# Side-chain changes in a nanobody modelled against a bacterial chemotaxis protein

The target was a chemotaxis protein from Erysipelotrichaceae, possibly a single domain of it.

Target sequence: MATITTNKTKQVVMRNRIDVDGVPCKFQEYTINSDDPAKFNKSEWEADEAAKQLYKENRVAIRTAEAEFEDEVFALSEAMEAEKRRS

The site was a largely acidic helical surface running from Arg63 to Glu81, with Phe74 as an aromatic patch. Ala38 and Phe40 adjoined it from a loop, and Lys42 from a strand. The binder was a 125-residue nanobody.

Starting sequence: QVQLVESGGGSVQAGGSLRLSCAASGSISDFYYVGWFRQAPGKEREGVAALNPIIGKAYYADSVKGRFTVSLDNAKNTVYLQMNSLKPEDTALYYCAAAERGSGGRLRDEHYAYWGQGTQVTVSA

Backbone model:
Amino acid sequence: MATITTNKTKQVVMRNRIDVDGVPCKFQEYTINSDDPAKFNKSEWEADEAAKQLYKENRVAIRTAEAEFEDEVFALSEAMEAEKRRS
Amino acid sequence: QVQLVESGGGSVQAGGSLRLSCAASGSISDFYYVGWFRQAPGKEREGVAALNPIIGKAYYADSVKGRFTVSLDNAKNTVYLQMNSLKPEDTALYYCAAAERGSGGRLRDEHYAYWGQGTQVTVSA
């Protein structure tokens, strides 16, 4: 008699669009997989070529927004890791 | 390449205080998390305290909340760990570590890329 088991996983994609005075400037994307929540795939990109200058002019504020989003991602990773350990 | 050097370890009686320092060779403002970890003999390394200086947020293990405070002096490029009300179970080799942007951080040691050599803290009953 064969033993049948399953191994279900999920993927969470978190995305952020950072706007300066209502103009899109910078995008962030993180992907977290439930089977290894401590590892991330990360992508980021500017909205367009003009956004590079907009980022430069507002670097401190935008980097703060980037870091706030990243901290939220890492908190979710920790929560998923803790949930995995309970199972 | 970034180098981290801890100092301030030593022996103290239970109830005492120590302040650990972590001097960095590169700018600490280039990192998104700087943290303190500890390892007692025969145990796994565990996160103690961490700081995200960009958003001004600190993180503490439950076992040290209210007793330990992590802080940063940007002018000296140095991270501190103030340890008060020390207990024998705080005895360990304490490491300073830094995490690069996007690698994770907080209290998870697998997210940290740069590590000091450690400074010993011994708390006697």
């Amino acid at each position: 008699m064969a033993t049948i088991t399953t191994n279900k996983t999920k993927q969470v994609v978190m995305r952020n669009r950072i706007d300066v005075d209502g103009v899109p400037c910078k995008f962030q994307e993180y992907t977290i997989n439930s089977d290894d929540p401590a590892k991330f795939n990360k992508s980021e990109w500017e909205a367009d070529e003009a956004a590079k200058q907009l980022y430069k002019e507002n670097r401190v504020a935008i980097r703060t927004a980037e870091a706030e989003f990243e901290d939220e991602v890492f908190a979710l990773s920790e929560a998923m890791e803790a949930e995995k350990r309970r199972s | 390449q970034v180098q981290l050097v801890e100092s301030g370890g030593g022996s103290v009686q239970a109830g005492g205080s120590l302040r650990l320092s972590c001097a960095a060779s590169g700018s600490i403002s280039d990192f998104y998390y700087v943290g303190w970890f500890r390892q007692a003999p025969g145990k796994e390394r565990e996160g103690v305290a961490a700081l995200n200086p960009i958003i001004g947020k600190a993180y503490y293990a439950d076992s040290v909340k209210g007793r330990f405070t992590v802080s940063l002096d940007n002018a000296k490029n140095t991270v501190y760990l103030q340890m008060n009300s020390l207990k024998p179970e705080d005895t360990a080799l304490y490491y300073c570590a830094a995490a690069e942007r996007g690698s994770g951080g907080r209290l998870r040691d697998e997210h940290y890329a740069y590590w000091g050599q450690g400074t010993q803290v011994t708390v006697s009953a």

All structures were computed, and effects on binding were inferred from those models, not measured. Numbering is sequential along each chain and follows no antibody scheme. Each step was applied to, and compared with, the working design, the best obtained up to that point. Changed residues belong to the binder, and their contact partners to the target.

## Step 1

Leucine was introduced in place of Tyr33 (CDR1), with lysine in place of Arg101 and serine in place of Gly102 (both CDR3). Tyr33 had hydrogen-bonded to Asp71 and rested on Phe74, Arg101 had formed salt bridges with Glu44, Glu66 and Glu70, and Gly102 had made only glancing contacts. Under these changes, predicted affinity moved downward. Leu33 and Ser102 lay against Phe74, but Lys101 merely grazed Glu44, so polar bonds lost without replacement may explain the decline.

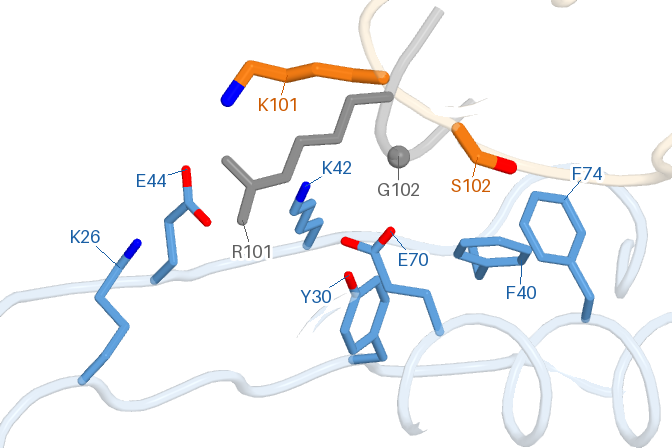
Ser102 and Lys101 with target Glu44, Glu70 and Phe74, showing old side chains in gray, new ones in orange and target residues in blue. These views use one predicted model apiece and draw its polar contacts as dashes; the discussion ignores those that don't recur across predictions.

## Step 2

Glutamine was tried in place of Tyr33, the partner of Asp71 and Phe74, with proline in place of Asp109 (CDR3), which had no lasting contact. In this binder, the pair boosted predicted binding and was carried forward. Gln33 only brushed Phe74 and Pro109 stayed off the target, so their contacts do not explain the gain. Proline may have stiffened the loop while removing a negative charge near an acidic target.

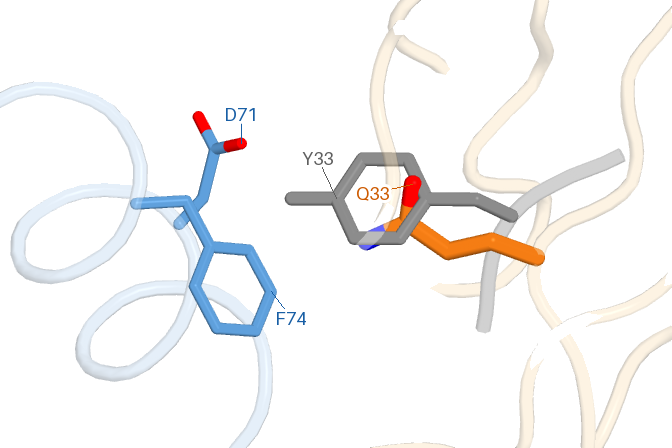
Gln33 with target Asp71 and Phe74.

## Step 3

Glutamine was introduced in place of both Phe31 (CDR1) and Gly102, with isoleucine in place of His111 (CDR3). Phe31 had skimmed Arg63, and the Gly102 backbone had bonded to target Tyr30. His111 had touched Phe40 and hydrogen-bonded to the Ala38 backbone. According to the prediction, this variant bound worse than the working design. Gln102 reached Lys42, Glu44 and Glu70, but Gln31 was free, Ile111 only grazed Ala38, and binder Arg101 lost Glu66. The new bonds apparently did not repay the losses.

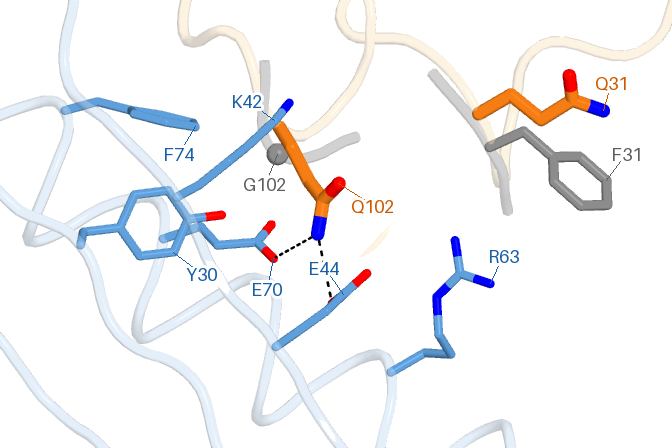
Gln102 and Gln31 with target Lys42, Glu44, Arg63 and Glu70.

## Step 4

Arginine was tried in place of Lys57 (CDR2), which had formed a salt bridge with Asp71, and serine in place of Gly105 (CDR3), which had brushed Phe74. In this variant, predicted recognition was far poorer than in the working design. No reliable binding arrangement emerged. Arginine preserves the charge but is longer and bulkier, which may have mattered, although serine could also have contributed.

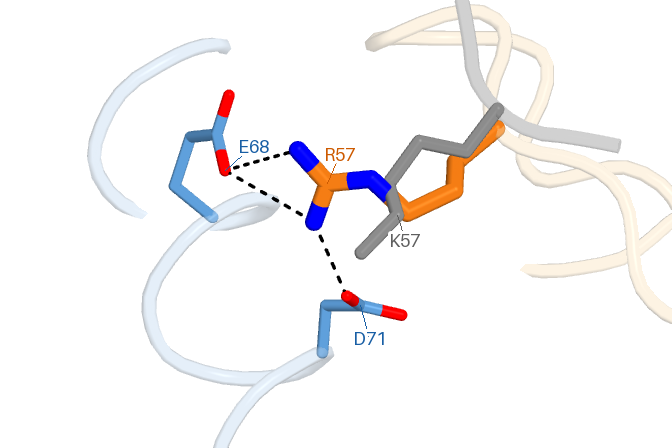
Arg57 with target Glu68 and Asp71.

## Step 5

Valine in place of Ile55 (CDR2) and alanine in place of Gly104 (CDR3) accompanied arginine in place of Lys57, the Asp71 partner. Ile55 had lain across Ala67, Glu68 and Asp71, while Gly104 had skimmed Phe40 and Phe74. Under these changes, predicted affinity fell steeply. The binder could not be placed with confidence. The shorter valine may have covered the helix less fully, but Arg57 was again present.

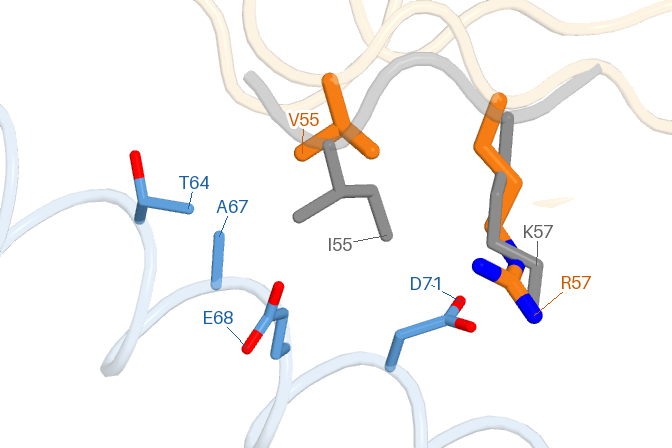
Val55 and Arg57, laid onto the earlier design's pose, with target Ala67, Glu68 and Asp71.

## Step 6

Tyrosine was introduced in place of Ile55, arginine in place of Lys57, and isoleucine in place of Arg106 (CDR3). All had contacted Asp71, and Arg106 had also touched Ala75 and formed a salt bridge with Glu78. In this binder, the combination sharply reduced predicted binding. The model gave no dependable complex, plausibly because Asp71 lost one positive partner while its other neighbours were reshaped.

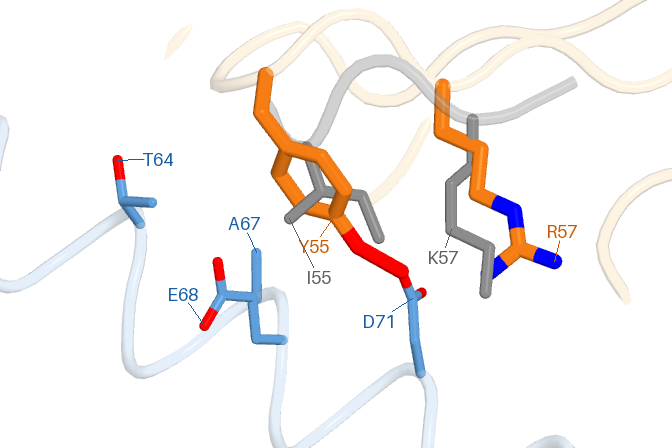
Tyr55 and Arg57 with target Ala67, Glu68 and Asp71.

## Step 7

Arginine was tried in place of both Tyr32 (CDR1) and Lys57, with valine in place of Ile54 (CDR2). Tyr32 had been free of stable contacts, Ile54 had rested on Thr64 and Ala67, and Lys57 had paired with Asp71. According to the prediction, the variant bound far worse than the working design. Arg32 met Phe74, Val54 met Arg63 and Ala67, and Arg57 bridged Glu68 and Asp71. However, CDR3 lost its bonds to target Tyr30 and Ala38, and binder Arg101 approached the similarly charged Lys42. Extra salt bridges seemingly could not offset a disturbed CDR3.

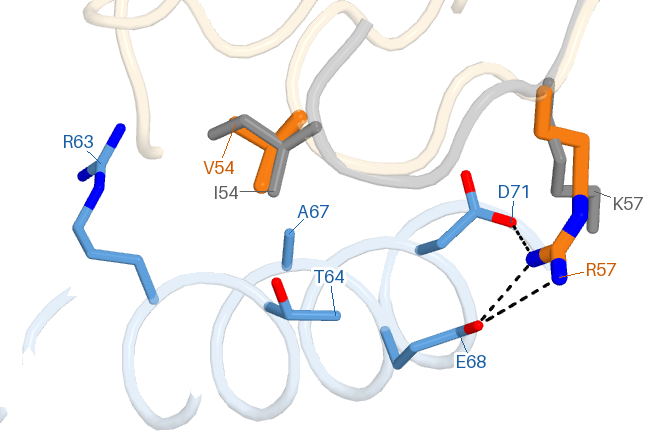
Val54 and Arg57 with target Arg63, Ala67, Glu68 and Asp71.

## Step 8

Asparagine was introduced in place of Arg101, and glutamate in place of Gly102. Arg101 had bridged Glu44, Glu66 and Glu70 while lying near the positive Arg63, and Gly102 had bonded to target Tyr30. In this variant, predicted recognition was much poorer. Asn101 hydrogen-bonded to Lys42, Glu44 and Arg63, while Glu102 only grazed Lys42. The binder shifted, drawing its Ile54 and Ile55 off Ala67, and that loss of nonpolar contact was probably costly.

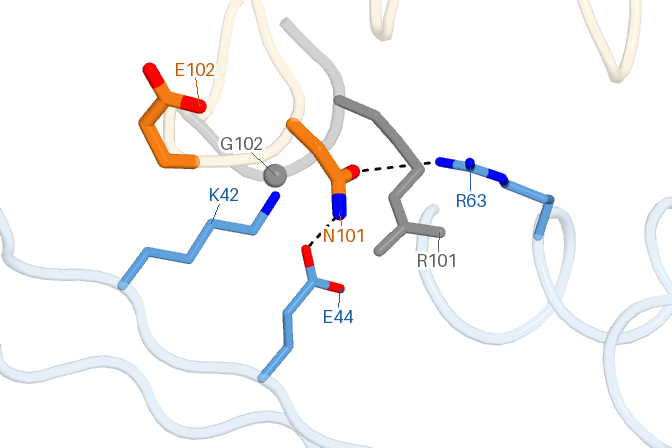
Asn101 and Glu102 with target Lys42, Glu44 and Arg63, the old binder laid onto the new pose.

## Step 9

Valine was tried in place of Ile55, glutamine in place of Tyr59 (CDR2), and phenylalanine in place of Arg101. Ile55 had covered Ala67, Glu68 and Asp71, Tyr59 had hydrogen-bonded to Asp71, and Arg101 had engaged the glutamate cluster. Under these changes, predicted affinity dropped markedly. No credible complex formed, perhaps because separate polar anchors were altered together.

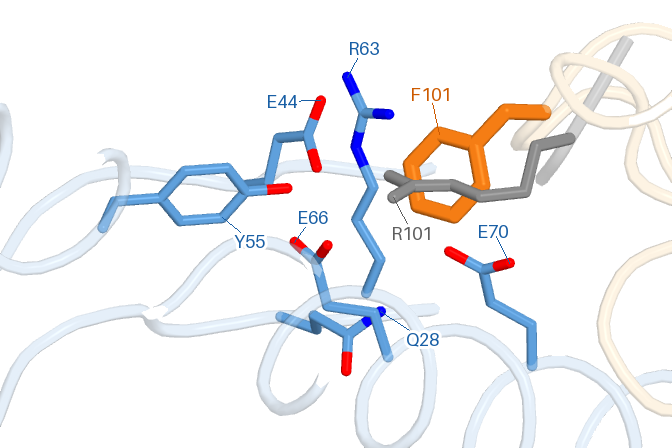
Phe101, laid onto the earlier design's pose, with target Glu44, Arg63, Glu66 and Glu70.

## Step 10

Histidine was introduced in place of Ile55, tyrosine in place of Gly102, and threonine in place of Gly104. Ile55 had lain along the helix, Gly102 had bonded to target Tyr30, and Gly104 had brushed Phe40 and Phe74. In this binder, the changes greatly reduced predicted binding. Its position was left uncertain. Glycine permits tight turns and close approach, either of which larger side chains might have prevented.

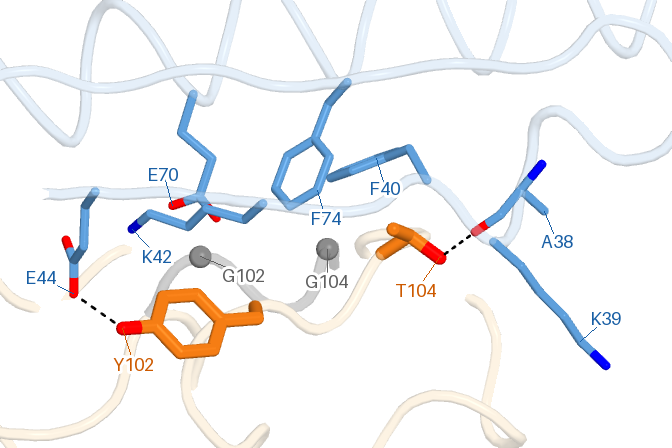
Tyr102 and Thr104 with target Phe40, Lys42, Glu70 and Phe74.

## Step 11

Phenylalanine was tried in place of Gln33, leucine in place of Pro53 (CDR2), and aspartate in place of Arg101. Gln33 had grazed Phe74, Pro53 had no persistent partner, and Arg101 had bridged the glutamates beside Arg63. According to the prediction, the variant bound better, and it became the working design. Phe33 settled against Phe74, and Asp101 formed a salt bridge with Arg63 despite the nearby Glu70. Leu53 stayed free. Binder Tyr32 also engaged Phe74 and hydrogen-bonded to Glu70. Aromatic contact and relief of repulsion from Arg63 may both have helped.

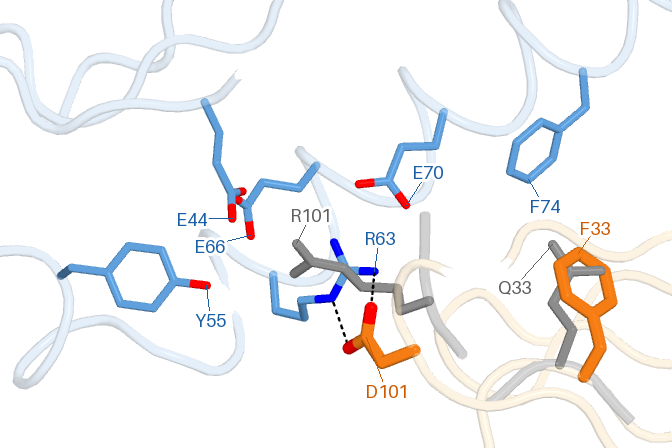
Asp101 and Phe33 with target Arg63, Glu70 and Phe74.

## Step 12

Leucine was introduced in place of Phe31, threonine in place of Ala58 (CDR2), and serine in place of His111. Only His111 had held the target, at Ala38 and Phe40. In this variant, predicted recognition was about equal to that of the working design, which was retained. None of the new residues made lasting contact, and binder Asp101 lost Arg63. Neither that bridge nor the histidine contacts therefore appeared essential.

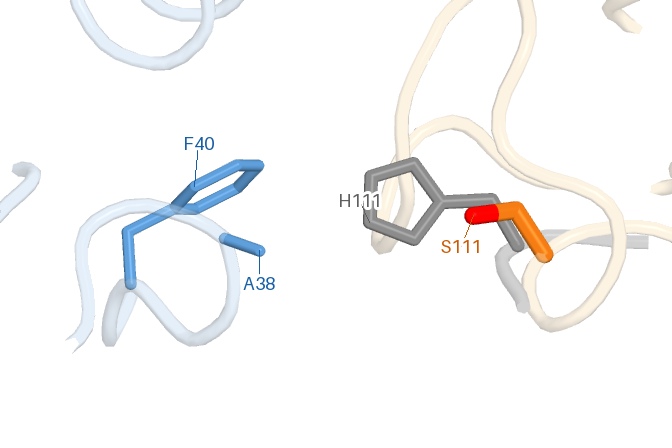
Ser111 with target Ala38 and Phe40.

## Step 13

Isoleucine was tried in place of Tyr32, which had engaged Glu70 and Phe74, and tryptophan in place of Tyr59, which had bonded to and rested on Asp71. Under these changes, predicted affinity moved far downward. No trustworthy placement was found. Both changes removed a hydroxyl suited to bonding with a carboxylate, a possible cause.

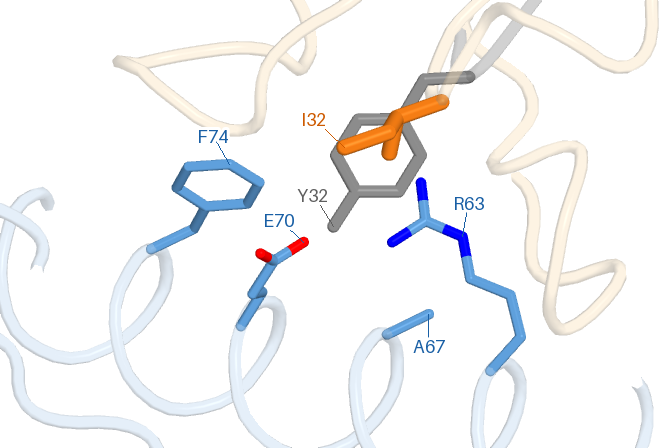
Ile32 with target Ala67, Glu70 and Phe74.

## Step 14

Phenylalanine was introduced in place of Tyr32, leucine in place of Tyr59, and asparagine in place of Gly105. The tyrosines had bonded to Glu70 and Asp71, respectively, and Gly105 had skimmed Phe74. In this binder, the changes severely reduced predicted binding. The complex was again unresolved. Keeping a ring at position 32 did not suffice, consistent with a role for one or both hydroxyls.

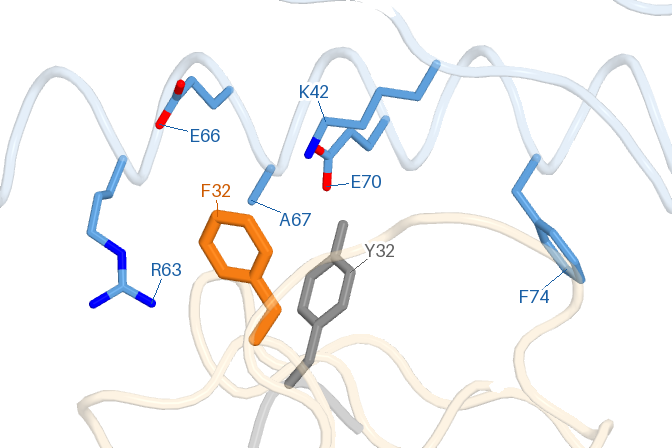
Phe32 with target Ala67, Glu70 and Phe74.

## Step 15

Valine was tried in place of Ile55, with threonine in place of both Gly102 and Arg108 (CDR3). Ile55 had spanned Ala67, Glu68 and Asp71, and Gly102 had grazed Lys42. Arg108 had touched Ala38 and Glu78, hydrogen-bonded to Ser77 and bridged Glu81. According to the prediction, the variant bound worse than the working design. The Thr102 backbone bonded to Lys42, but Val55 lost Asp71 and Thr108 merely brushed Glu78. The shortened side chains probably lacked the necessary reach.

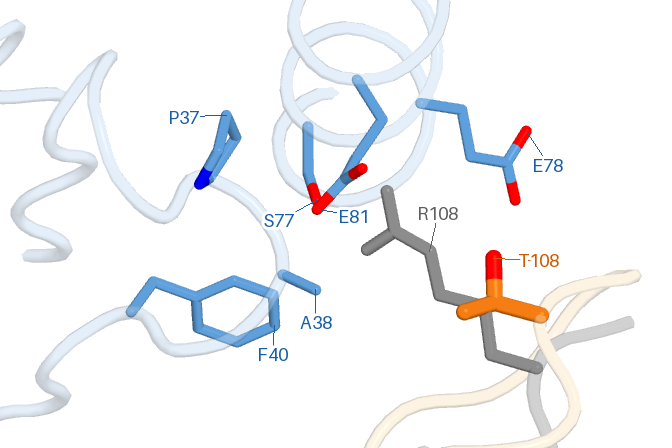
Thr108 with target Ser77, Glu78 and Glu81.

## Step 16

Isoleucine was introduced in place of Phe33, arginine in place of Asp101, and asparagine in place of His111. The outgoing residues had engaged Phe74, Arg63, and the Ala38 and Phe40 loop, respectively. In this variant, predicted recognition was far poorer. Arg101 regained its glutamate bridges, near the positive Lys26, and Asn111 grazed Ala38. Ile33 left Phe74, and binder Tyr32 lost its bond to Glu70, suggesting that the bridges could not replace the CDR1 contacts.

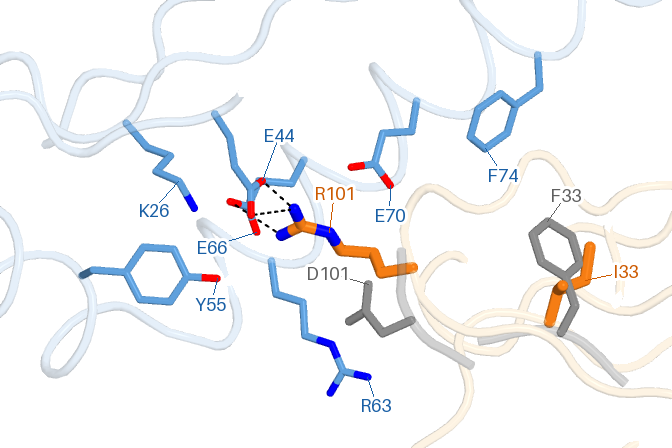
Arg101 and Ile33 with target Glu44, Glu66, Glu70 and Phe74.

## Step 17

Leucine was tried in place of Phe33, valine in place of Ile55, and serine in place of Gly104. Phe33 had rested on Phe74, Gly104 had brushed it, and Ile55 had covered the helix near Ala67. Under these changes, predicted affinity declined steeply. No convincing complex was obtained. Because Val55 had still allowed one in step 15, the other changes probably contributed.

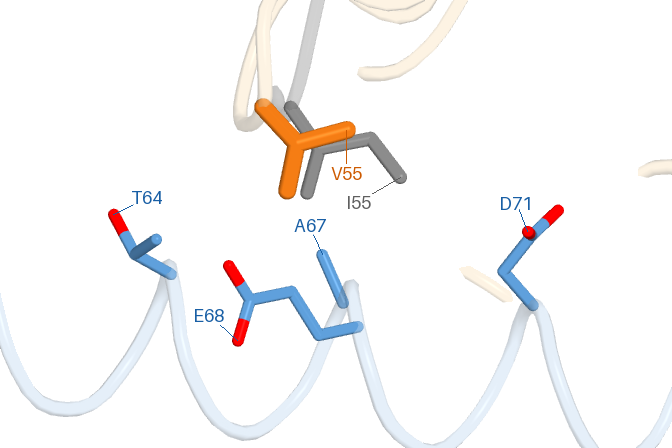
Val55 with target Ala67, Glu68 and Asp71.

## Step 18

Asparagine was introduced in place of Tyr59, isoleucine in place of Arg106, and glycine in place of Arg108. Tyr59 had bonded to Asp71, Arg106 had bridged Asp71 and Glu78 across Phe74 and Ala75, and Arg108 had held Ser77 and Glu81. In this binder, the changes strongly reduced predicted binding. The nanobody shifted, and of the new residues only Ile106 kept a contact, with Phe74. Removing so much charge pairing and hydrogen bonding likely loosened its hold on the acidic helix.

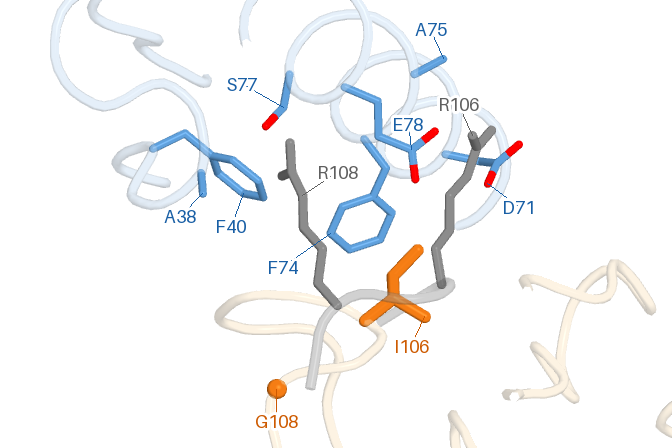
Ile106 and Gly108 with target Asp71, Phe74, Ser77 and Glu78.

## Step 19

Leucine was tried in place of Phe31, threonine in place of Gly105, and serine in place of His111. Phe31 had been free, Gly105 had grazed Phe74, and His111 had held Ala38 and Phe40. According to the prediction, the variant bound better, and it became the working design. Thr105 lay against Phe74, Leu31 and Ser111 stayed clear of the target, and binder Arg106 and Arg108 lost some close contact around Glu78. Step 12 had included Leu31 and Ser111 without benefit, which points to Thr105 and perhaps its methyl group, although Thr58 in that step clouds the comparison.

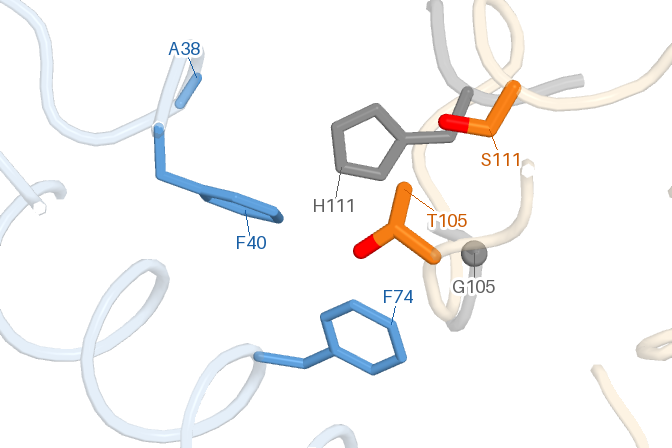
Ser111 and Thr105 with target Ala38, Phe40 and Phe74.

## The resulting design and the target's preferences

The best design overall came from step 19. It differed from the start by Leu31, Phe33, Leu53, Asp101, Thr105, Pro109 and Ser111, and was predicted to bind far better, through a confidently modelled interface.

Final sequence: QVQLVESGGGSVQAGGSLRLSCAASGSISDLYFVGWFRQAPGKEREGVAALNLIIGKAYYADSVKGRFTVSLDNAKNTVYLQMNSLKPEDTALYYCAAAEDGSGTRLRPESYAYWGQGTQVTVSA

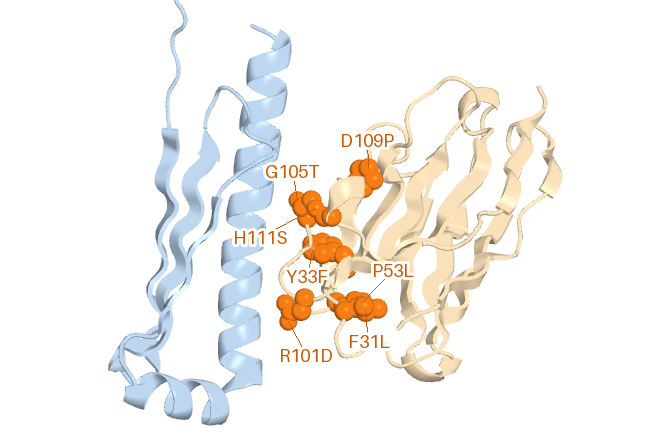
The final complex, with the target in pale blue, the binder in pale orange and side chains differing from the start as orange spheres.

The predictions favored surrounding target Phe74 with aromatic rings at binder positions 32 and 33 and a small, partly nonpolar threonine at 105. They favored isoleucines at binder positions 54 and 55 over target Ala67. The acidic helix was best served by long positive side chains and tyrosine hydroxyls: binder Lys57, Tyr59 and Arg106 around Asp71, Tyr32 at Glu70, Arg106 at Glu78, and Arg108 at Glu81. Binder position 101 accepted aspartate opposite target Arg63, while His111 was dispensable.

The predictions disfavored variants that replaced binder Ile55, Tyr59, Arg106 or Arg108, exchanged Lys57 for arginine, placed an aliphatic residue at 33, or added side chains at Gly102 or Gly104. Since every step combined changes, these preferences rest on recurring patterns rather than isolated effects.